Researcher: The target is an NlpC/P60 domain-containing protein from Curtobacterium, and the binder is a nanobody.

Target sequence: MAPAPSSPSKAAGAISYARGQLGEAYVLGGAGPTTWDCSGLVMMAYSSQGIATGGHNVVWQYNYFKSIGRLVPLSQRQPGDILFYSSNGTASGAYHDSIVTSYGTMVEAARPGVGVVERAIWLPNQLMPYVARPSGSL

Starting nanobody: EVQLVESGGGLVQPGGSLRLSCAASGYTVSNLEHGWYRQAPGKGREFVAAILYGGGTAYADSVKGRFTISRDNSKNTVYLQMNSLRAEDTAVYYCAAYRGPGGSADYWGQGTQVTVSS

Computed backbone of the complex, before any changes:
């Protein structure tokens, strides 16, 4: 059974929200309106679309979407999906996330000084083998 | 063993230019992201510039238009070209490297002093 399809309008809305924050500062614990960390940006981008993400924590976000059956193989990622980076390939090692904007690009709150950017996806060896597709519960 | 070695610092007059180098060993610079930070006496370390995976760059507002980060993959080296230097640019400049997105740098160089004074 294929995963539930994304909602293109809600995925686009979340991307649009995240792109609205380009250039804003990274601050650990940030969830807007003008400062962000990685999971805070993800949470608020989808909150703007009325979609829960499991909270303001990367591990919580991964586990939430796993628990509701919305993980999709990384190779099948689409705009709006959430990418996860892990130090050990498991949810407990997850330390960073972002929103896919194309097969090869993402928008993220990257790190202090850099802030919110849209950029090439990197370090495929640290990506978890699944993305989350938050809008699949239309 | 990963090492980052900065060079190119020195004393320069206001309005002058310097080019800092960060020679990397133990890894290929195109595989990681890099940044330059600086620390003036009595202040915290502050972000100056970053070069991202895929070639994008980011700059602190205080240096935009005057500083340029770049890399030369054939020399395994990251650069910071500093133009139109001002007294407030005086600091120890550090090269940093990141193995993944987010968070703190995984590797730091020892720093190189830049002093802008007449």
């Amino acid at each position: 059974m294929a995963p539930a399809p994304s909602s293109p309008s809600k995925a686009a809305g979340a991307i649009s929200y995240a792109r609205g924050q380009l250039g804003e500062a990274y601050v650990l614990g940030g969830a807007g309106p003008t400062t962000w960390d990685c999971s805070g940006l993800v949470m608020m981008a989808y909150s703007s679309q009325g979609i829960a993400t499991g909270g303001h924590n990367v591990v919580w976000q991964y586990n939430y979407f796993k628990s509701i059956g919305r993980l999709v193989p990384l190779s099948q990622r689409q705009p709006g999906d959430i990418l996860f980076y892990s130090s050990n390939g498991t949810a407990s090692g997850a330390y960073h996330d972002s929103i896919v904007t194309s097969y090869g690009t993402m928008v993220e709150a990257a790190r202090p000084g850099v802030g919110v950017v849209e950029r090439a996806i990197w370090l495929p060896n640290q990506l978890m083998p699944y993305v989350a597709r938050p809008s699949g519960s239309l | 063993e990963v090492q980052l070695v900065e060079s190119g610092g020195g004393l320069v007059q206001p309005g002058g230019s310097l080019r800092l180098s960060c020679a990397a060993s133990g890894y290929t610079v195109s595989n990681l992201e890099h940044g330059w930070y600086r620390q003036a006496p009595g202040k915290g370390r502050e972000f100056v510039a970053a070069i991202l995976y895929g070639g994008g760059t980011a700059y602190a507002d205080s240096v935009k238009g005057r500083f340029t980060i770049s890399r030369d993959n054939s020399k395994n080296t990251v650069y910071l070209q500093m133009n139109s230097l001002r007294a407030e640019d005086t600091a120890v400049y550090y090269c940093a490297a990141y193995r993944g997105p987010g968070g703190s740098a995984d590797y730091w160089g020892q720093g190189t002093q830049v002093t802008v004074s007449s």

Where is the site?

Modeller: It spans the target's loop from A110 to V114 and the stretch from V117 to Q126, with Y85, Y95 and H96 alongside. Numbering runs sequentially along each chain, without an antibody scheme. Every structure here, and every gain, loss or tie, is computed rather than measured.

Researcher: Trial 1 pairs E33R with G102K. The binder's E33, in CDR1, forms salt bridges with target R111 and R119 and lies against W122. G102, in CDR3, makes a backbone hydrogen bond with target A110. What happens?

Modeller: The variant ranks lower, with no reliable pose. Positive charges near two arginines probably repel, though neither mutation is tested alone.

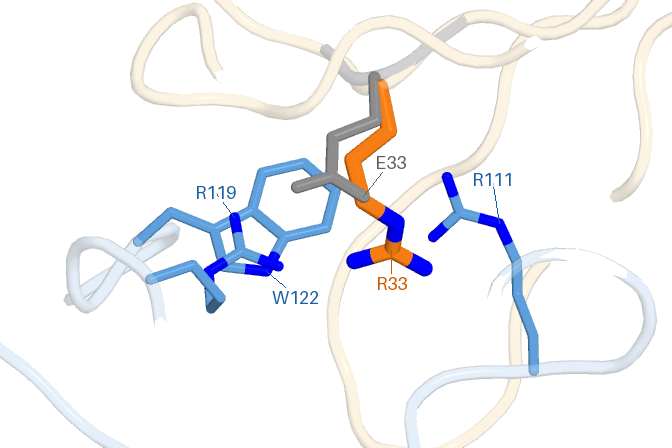
E33R on the earlier pose near R111, R119 and W122, with the old side chain gray, the new one orange and target residues blue. Each close-up shows one of several predicted models, with close polar atoms joined by dashes; the text counts only contacts that most of the models share.

Researcher: Trial 2 combines E33G with Y53S. In CDR2, Y53 touches target W122, and its backbone hydrogen-bonds to R119.

Modeller: This also ranks lower, and its placement is uncertain. Losing both an acid and an aromatic ring plausibly leaves too little to hold that patch.

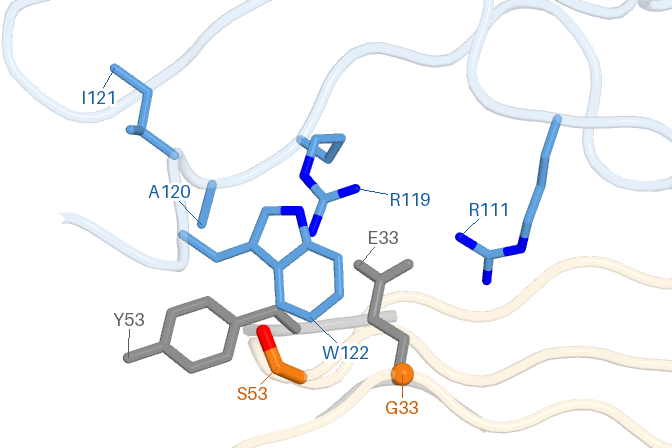
E33G and Y53S on the earlier pose, with target R111, R119 and W122.

Researcher: Trial 3 is G54A with G102T. G54 grazes target A120, and G102 has its bond to A110.

Modeller: The expectation is a weaker binder, without a dependable pose. Either glycine might provide needed room or backbone flexibility.

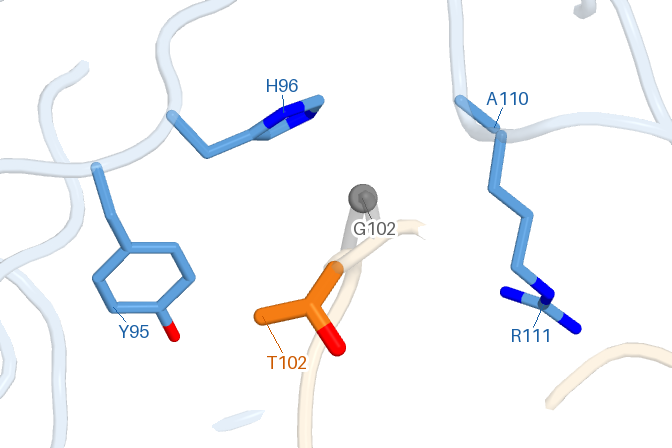
G102T with target Y95, H96, A110 and R111.

Researcher: Trial 4 makes Y98F and G103S in CDR3. Y98 rests on target R111, while G103 only brushes A110, R111 and P112.

Modeller: It ranks higher and becomes the parent sequence. F98 still meets R111, and S103 settles against P112, although G102 loses its bond to A110. The tyrosine hydroxyl seems dispensable and serine may add packing, but the credit cannot be divided.

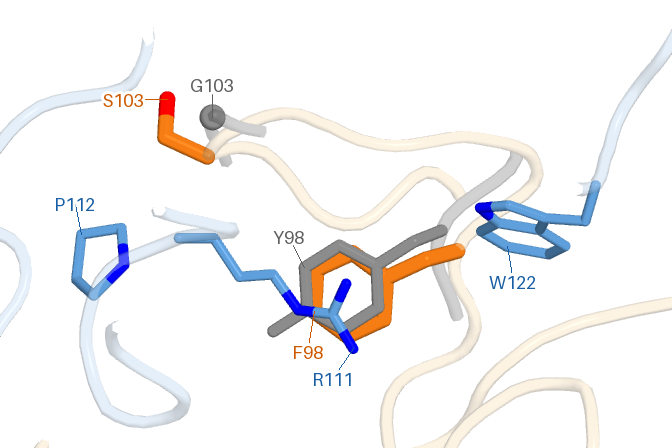
Y98F and G103S with target R111, P112 and W122.

Researcher: Trial 5 is E33D, shortening the acid that pairs with target R111 and R119 and touches W122.

Modeller: This is expected to be a much stronger binder, and it carries forward. D33 keeps those contacts and also packs against R111. Binder Y53 loses its bond to R119 but gains contact with A120, while the backbones of R99 and G102 bond to target Q126 and R111, respectively. The shorter acid may let the surrounding loops seat better.

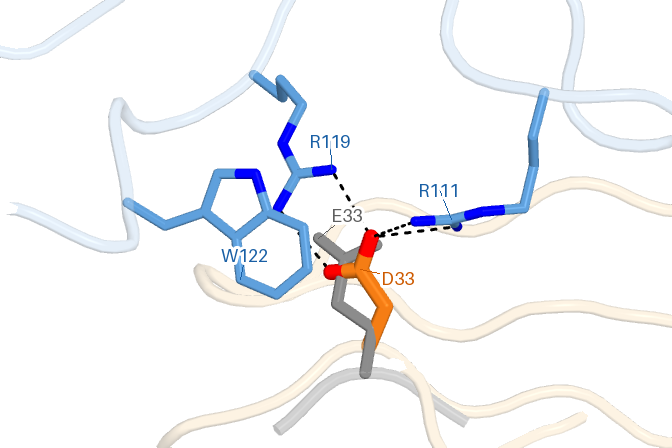
E33D with target R111, R119 and W122.

Researcher: What about R99P with G100Y in trial 6? The R99 backbone bonds to target Q126, and that of G100 to R111.

Modeller: It ranks far lower and yields no trustworthy pose. Proline restricts the backbone and lacks an amide hydrogen, while tyrosine adds bulk, so either could distort CDR3.

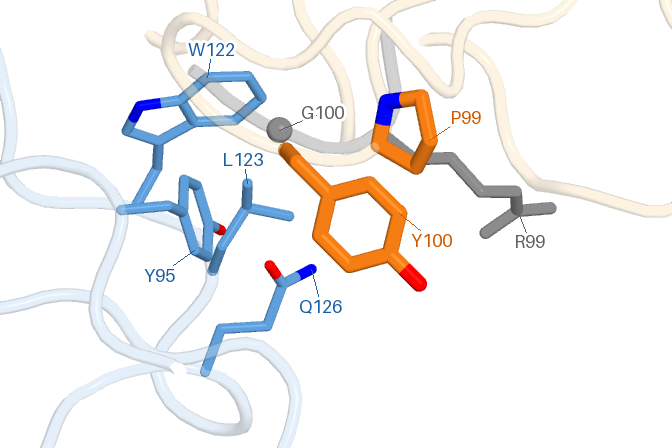
R99P and G100Y with target Y95, W122, L123 and Q126.

Researcher: Trial 7 is L52E. This CDR2 leucine lies against target V114, V117 and R119.

Modeller: A much weaker binder is predicted, with no clear docking position. Despite the nearby arginine, a charge probably suits the two valines poorly.

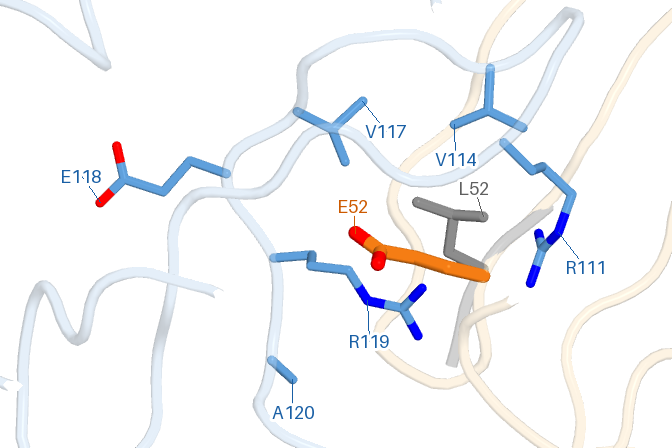
L52E on the earlier pose, with target V114, V117 and R119.

Researcher: Trial 8 is G100E alone, at the glycine whose backbone bonds to target R111.

Modeller: The variant ranks far below the parent sequence, and its pose is unresolved. The loop may need glycine's small size or flexibility here.

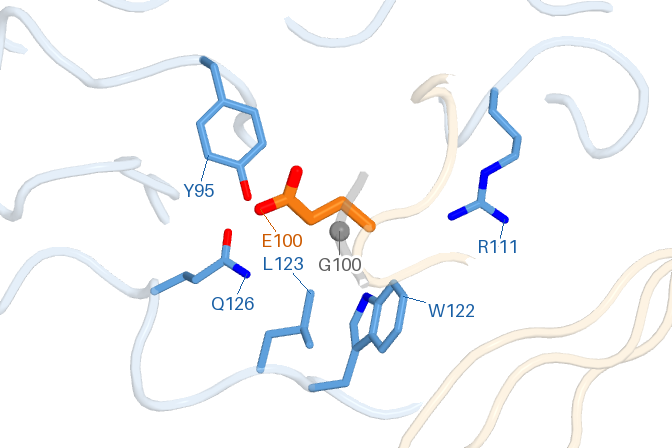
G100E on the earlier pose, with target Y95, R111 and W122.

Researcher: In trial 9, Y53E replaces the ring that now contacts target A120 and W122.

Modeller: That ranks lower. E53 forms a salt bridge with R119 and still touches W122, but the packing on A120 goes, as does that of binder A58 on target V114. The new charge pair apparently cannot make up for the lost packing.

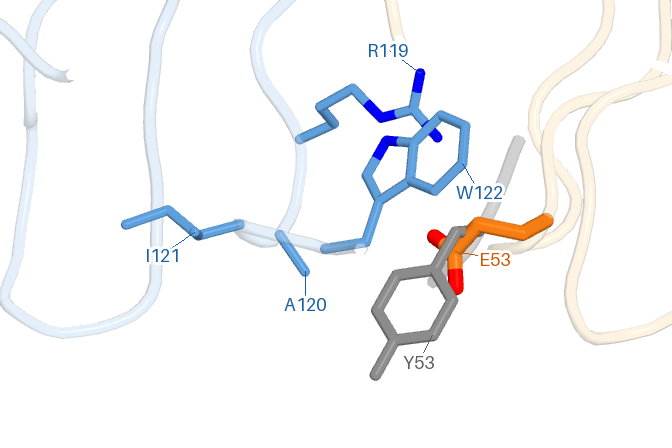
Y53E with target R119, A120 and W122.

Researcher: Trial 10 joins L52Q and Y53K, changing the leucine on target V114, V117 and R119 and the tyrosine on A120 and W122.

Modeller: It is expected to be a far weaker binder, and no convincing pose emerges. Both positions lose hydrophobic character, and lysine may also repel R119.

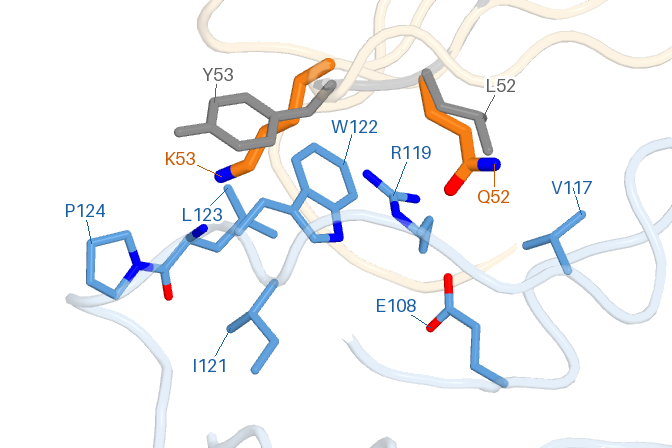
L52Q and Y53K on the earlier pose, with target V117, R119 and W122.

Researcher: Trial 11 is L52D, putting a short acid in place of the leucine against those valines and R119.

Modeller: This too ranks far lower, with no settled pose. Like glutamate, aspartate presumably cannot replace leucine's nonpolar fit.

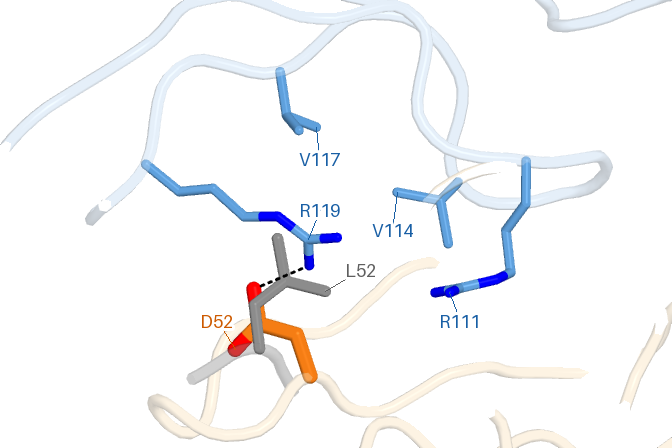
L52D with target V114, V117 and R119.

Researcher: Trial 12 combines D33L and P101V. D33 holds the salt bridges to target R111 and R119, and P101 sits against Y85, Y95 and H96.

Modeller: The pair ranks much lower and cannot be placed reliably. Leucine cannot form salt bridges, and valine lacks proline's loop-shaping ring. Either loss could be responsible.

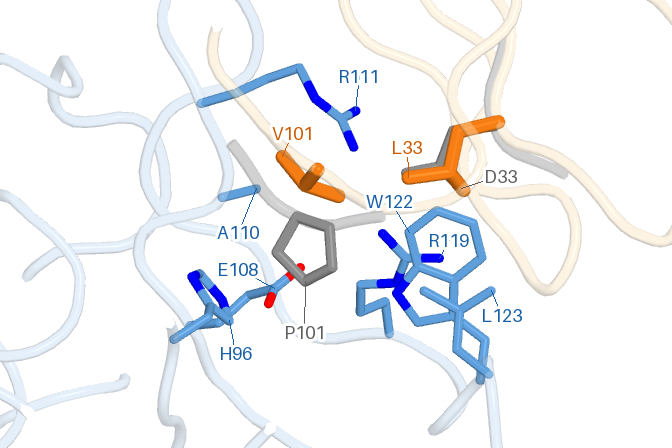
D33L and P101V on the earlier pose, with target H96, R111, R119 and W122.

Researcher: Trial 13 is H34N with R99L. H34 has no consistent target contact, and R99 bonds to Q126 through its backbone.

Modeller: It ranks about level, so the parent sequence stays. N34 makes no lasting contact either, and L99 keeps the bond, which likely doesn't need arginine's side chain. Binder L32 gains packing on target W122, and framework F47 on V114, without a net benefit.

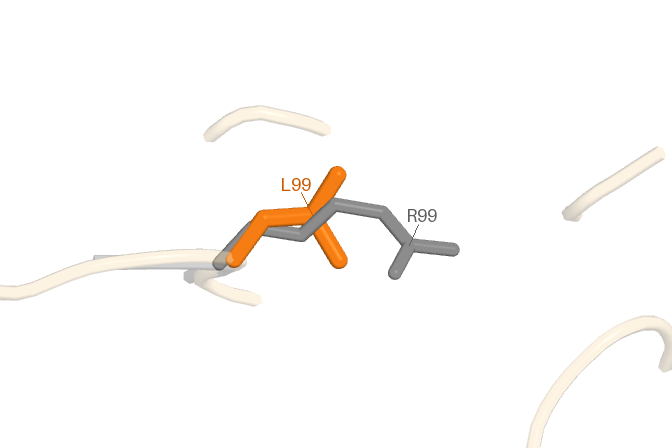
R99L, with no target residue close enough to draw.

Researcher: Trial 14 pairs R99L with L32Y. R99 has that Q126 bond, and L32, in CDR1, only skims target W122.

Modeller: A stronger binder is expected, and both mutations enter the parent sequence. Y32 lies against W122 and L123, while L99 retains the bond. The broad ring plausibly covers this hydrophobic patch better. The previous tie points toward Y32 as the cause, but it is never tested alone.

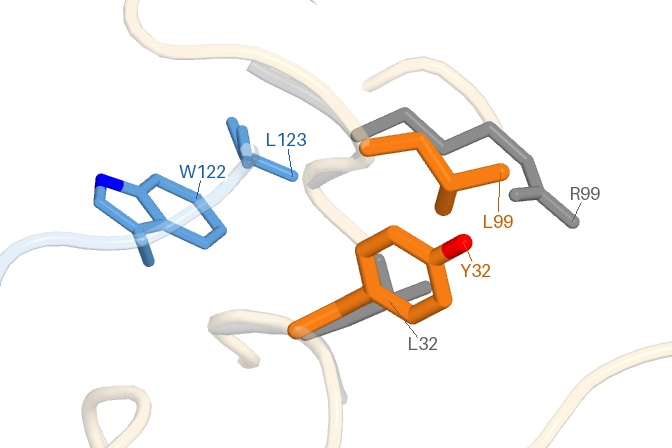
L32Y and R99L with target W122 and L123.

Researcher: Trial 15 is L52E with G102K. L52 now contacts target V114 and R119, and the G102 backbone bonds to R111.

Modeller: The design ranks far lower, without a credible pose. L52E alone already did comparable damage in an earlier parent sequence, so this says little about the lysine.

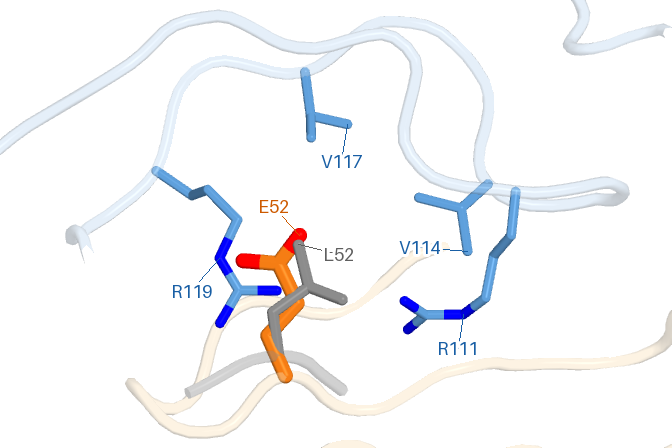
L52E with target R111, V114, V117 and R119.

Researcher: Trial 16 is G100V. Here G100 makes only glancing contact with target Y95, R111, W122, L123 and Q126.

Modeller: It ranks lower. V100 still brushes Y95, L123 and Q126, but no longer R111 or W122. Those faint contacts explain little, though a need for glycine's size or flexibility would fit every substitution tried here.

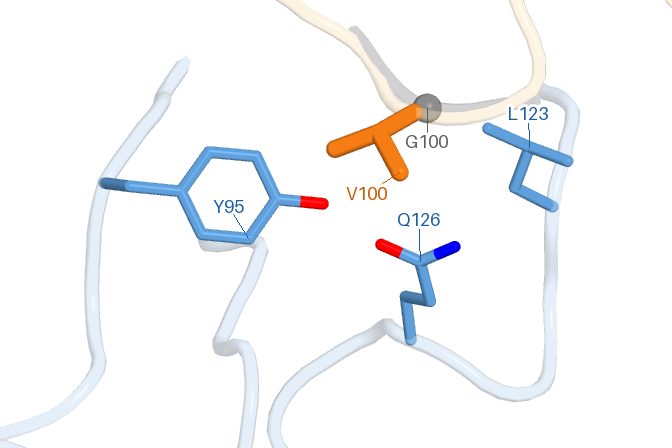
G100V with target Y95, L123 and Q126.

Researcher: Trial 17 is L52W, enlarging the side chain against target V114 and R119.

Modeller: The prediction is a much weaker binder. W52 touches both and reaches V117 too, so the contacts don't explain the drop. Together with the polar replacements, it suggests that leucine's size and shape matter alongside its hydrophobicity.

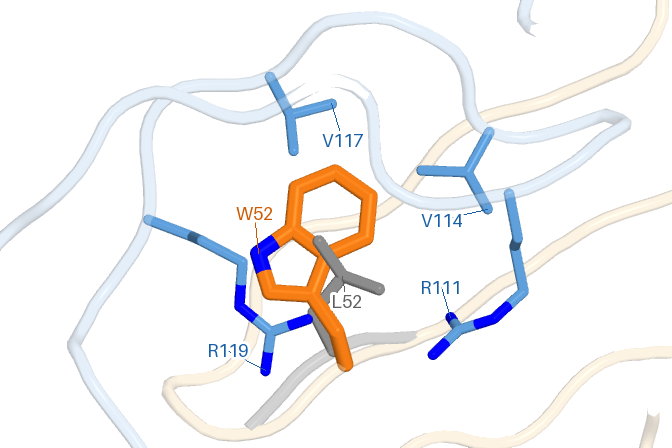
L52W with target R111, V114, V117 and R119.

Researcher: Which design is best overall?

Modeller: The one from trial 14, carrying L32Y, E33D, Y98F, R99L and G103S. It ranks far above the start, with a confidently predicted interface.

Its sequence: EVQLVESGGGLVQPGGSLRLSCAASGYTVSNYDHGWYRQAPGKGREFVAAILYGGGTAYADSVKGRFTISRDNSKNTVYLQMNSLRAEDTAVYYCAAFLGPGSSADYWGQGTQVTVSS

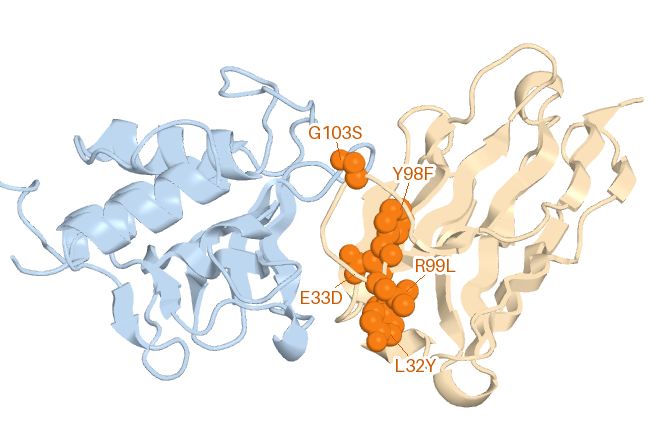
The final complex, with the target pale blue, the binder pale orange and side chains that differ from the start as orange spheres.

Researcher: What does this target want from a binder?

Modeller: The predictions favor a short acid at binder position 33, pairing with target R111 and R119. Around it they favor leucine at 52 against V114 and R119, and tyrosine at 53 against A120 and W122. Tyrosine at 32, covering W122 and L123, also appears useful.

In CDR3, the preferred design puts F98 on target R111, S103 on P112, and P101 against Y85, Y95, H96, W122 and L123. Positions 99 and 102 bond to Q126 and R111 through their backbones. Glycine is favored at 100, while the case for P101 and G102 rests only on paired mutations.

The predictions argue against polar or oversized residues at 52, side chains at 100, and trading the ring at 53 for a salt bridge. Removing or reversing the charge at 33 also looks costly, though that too was seen only in pairs.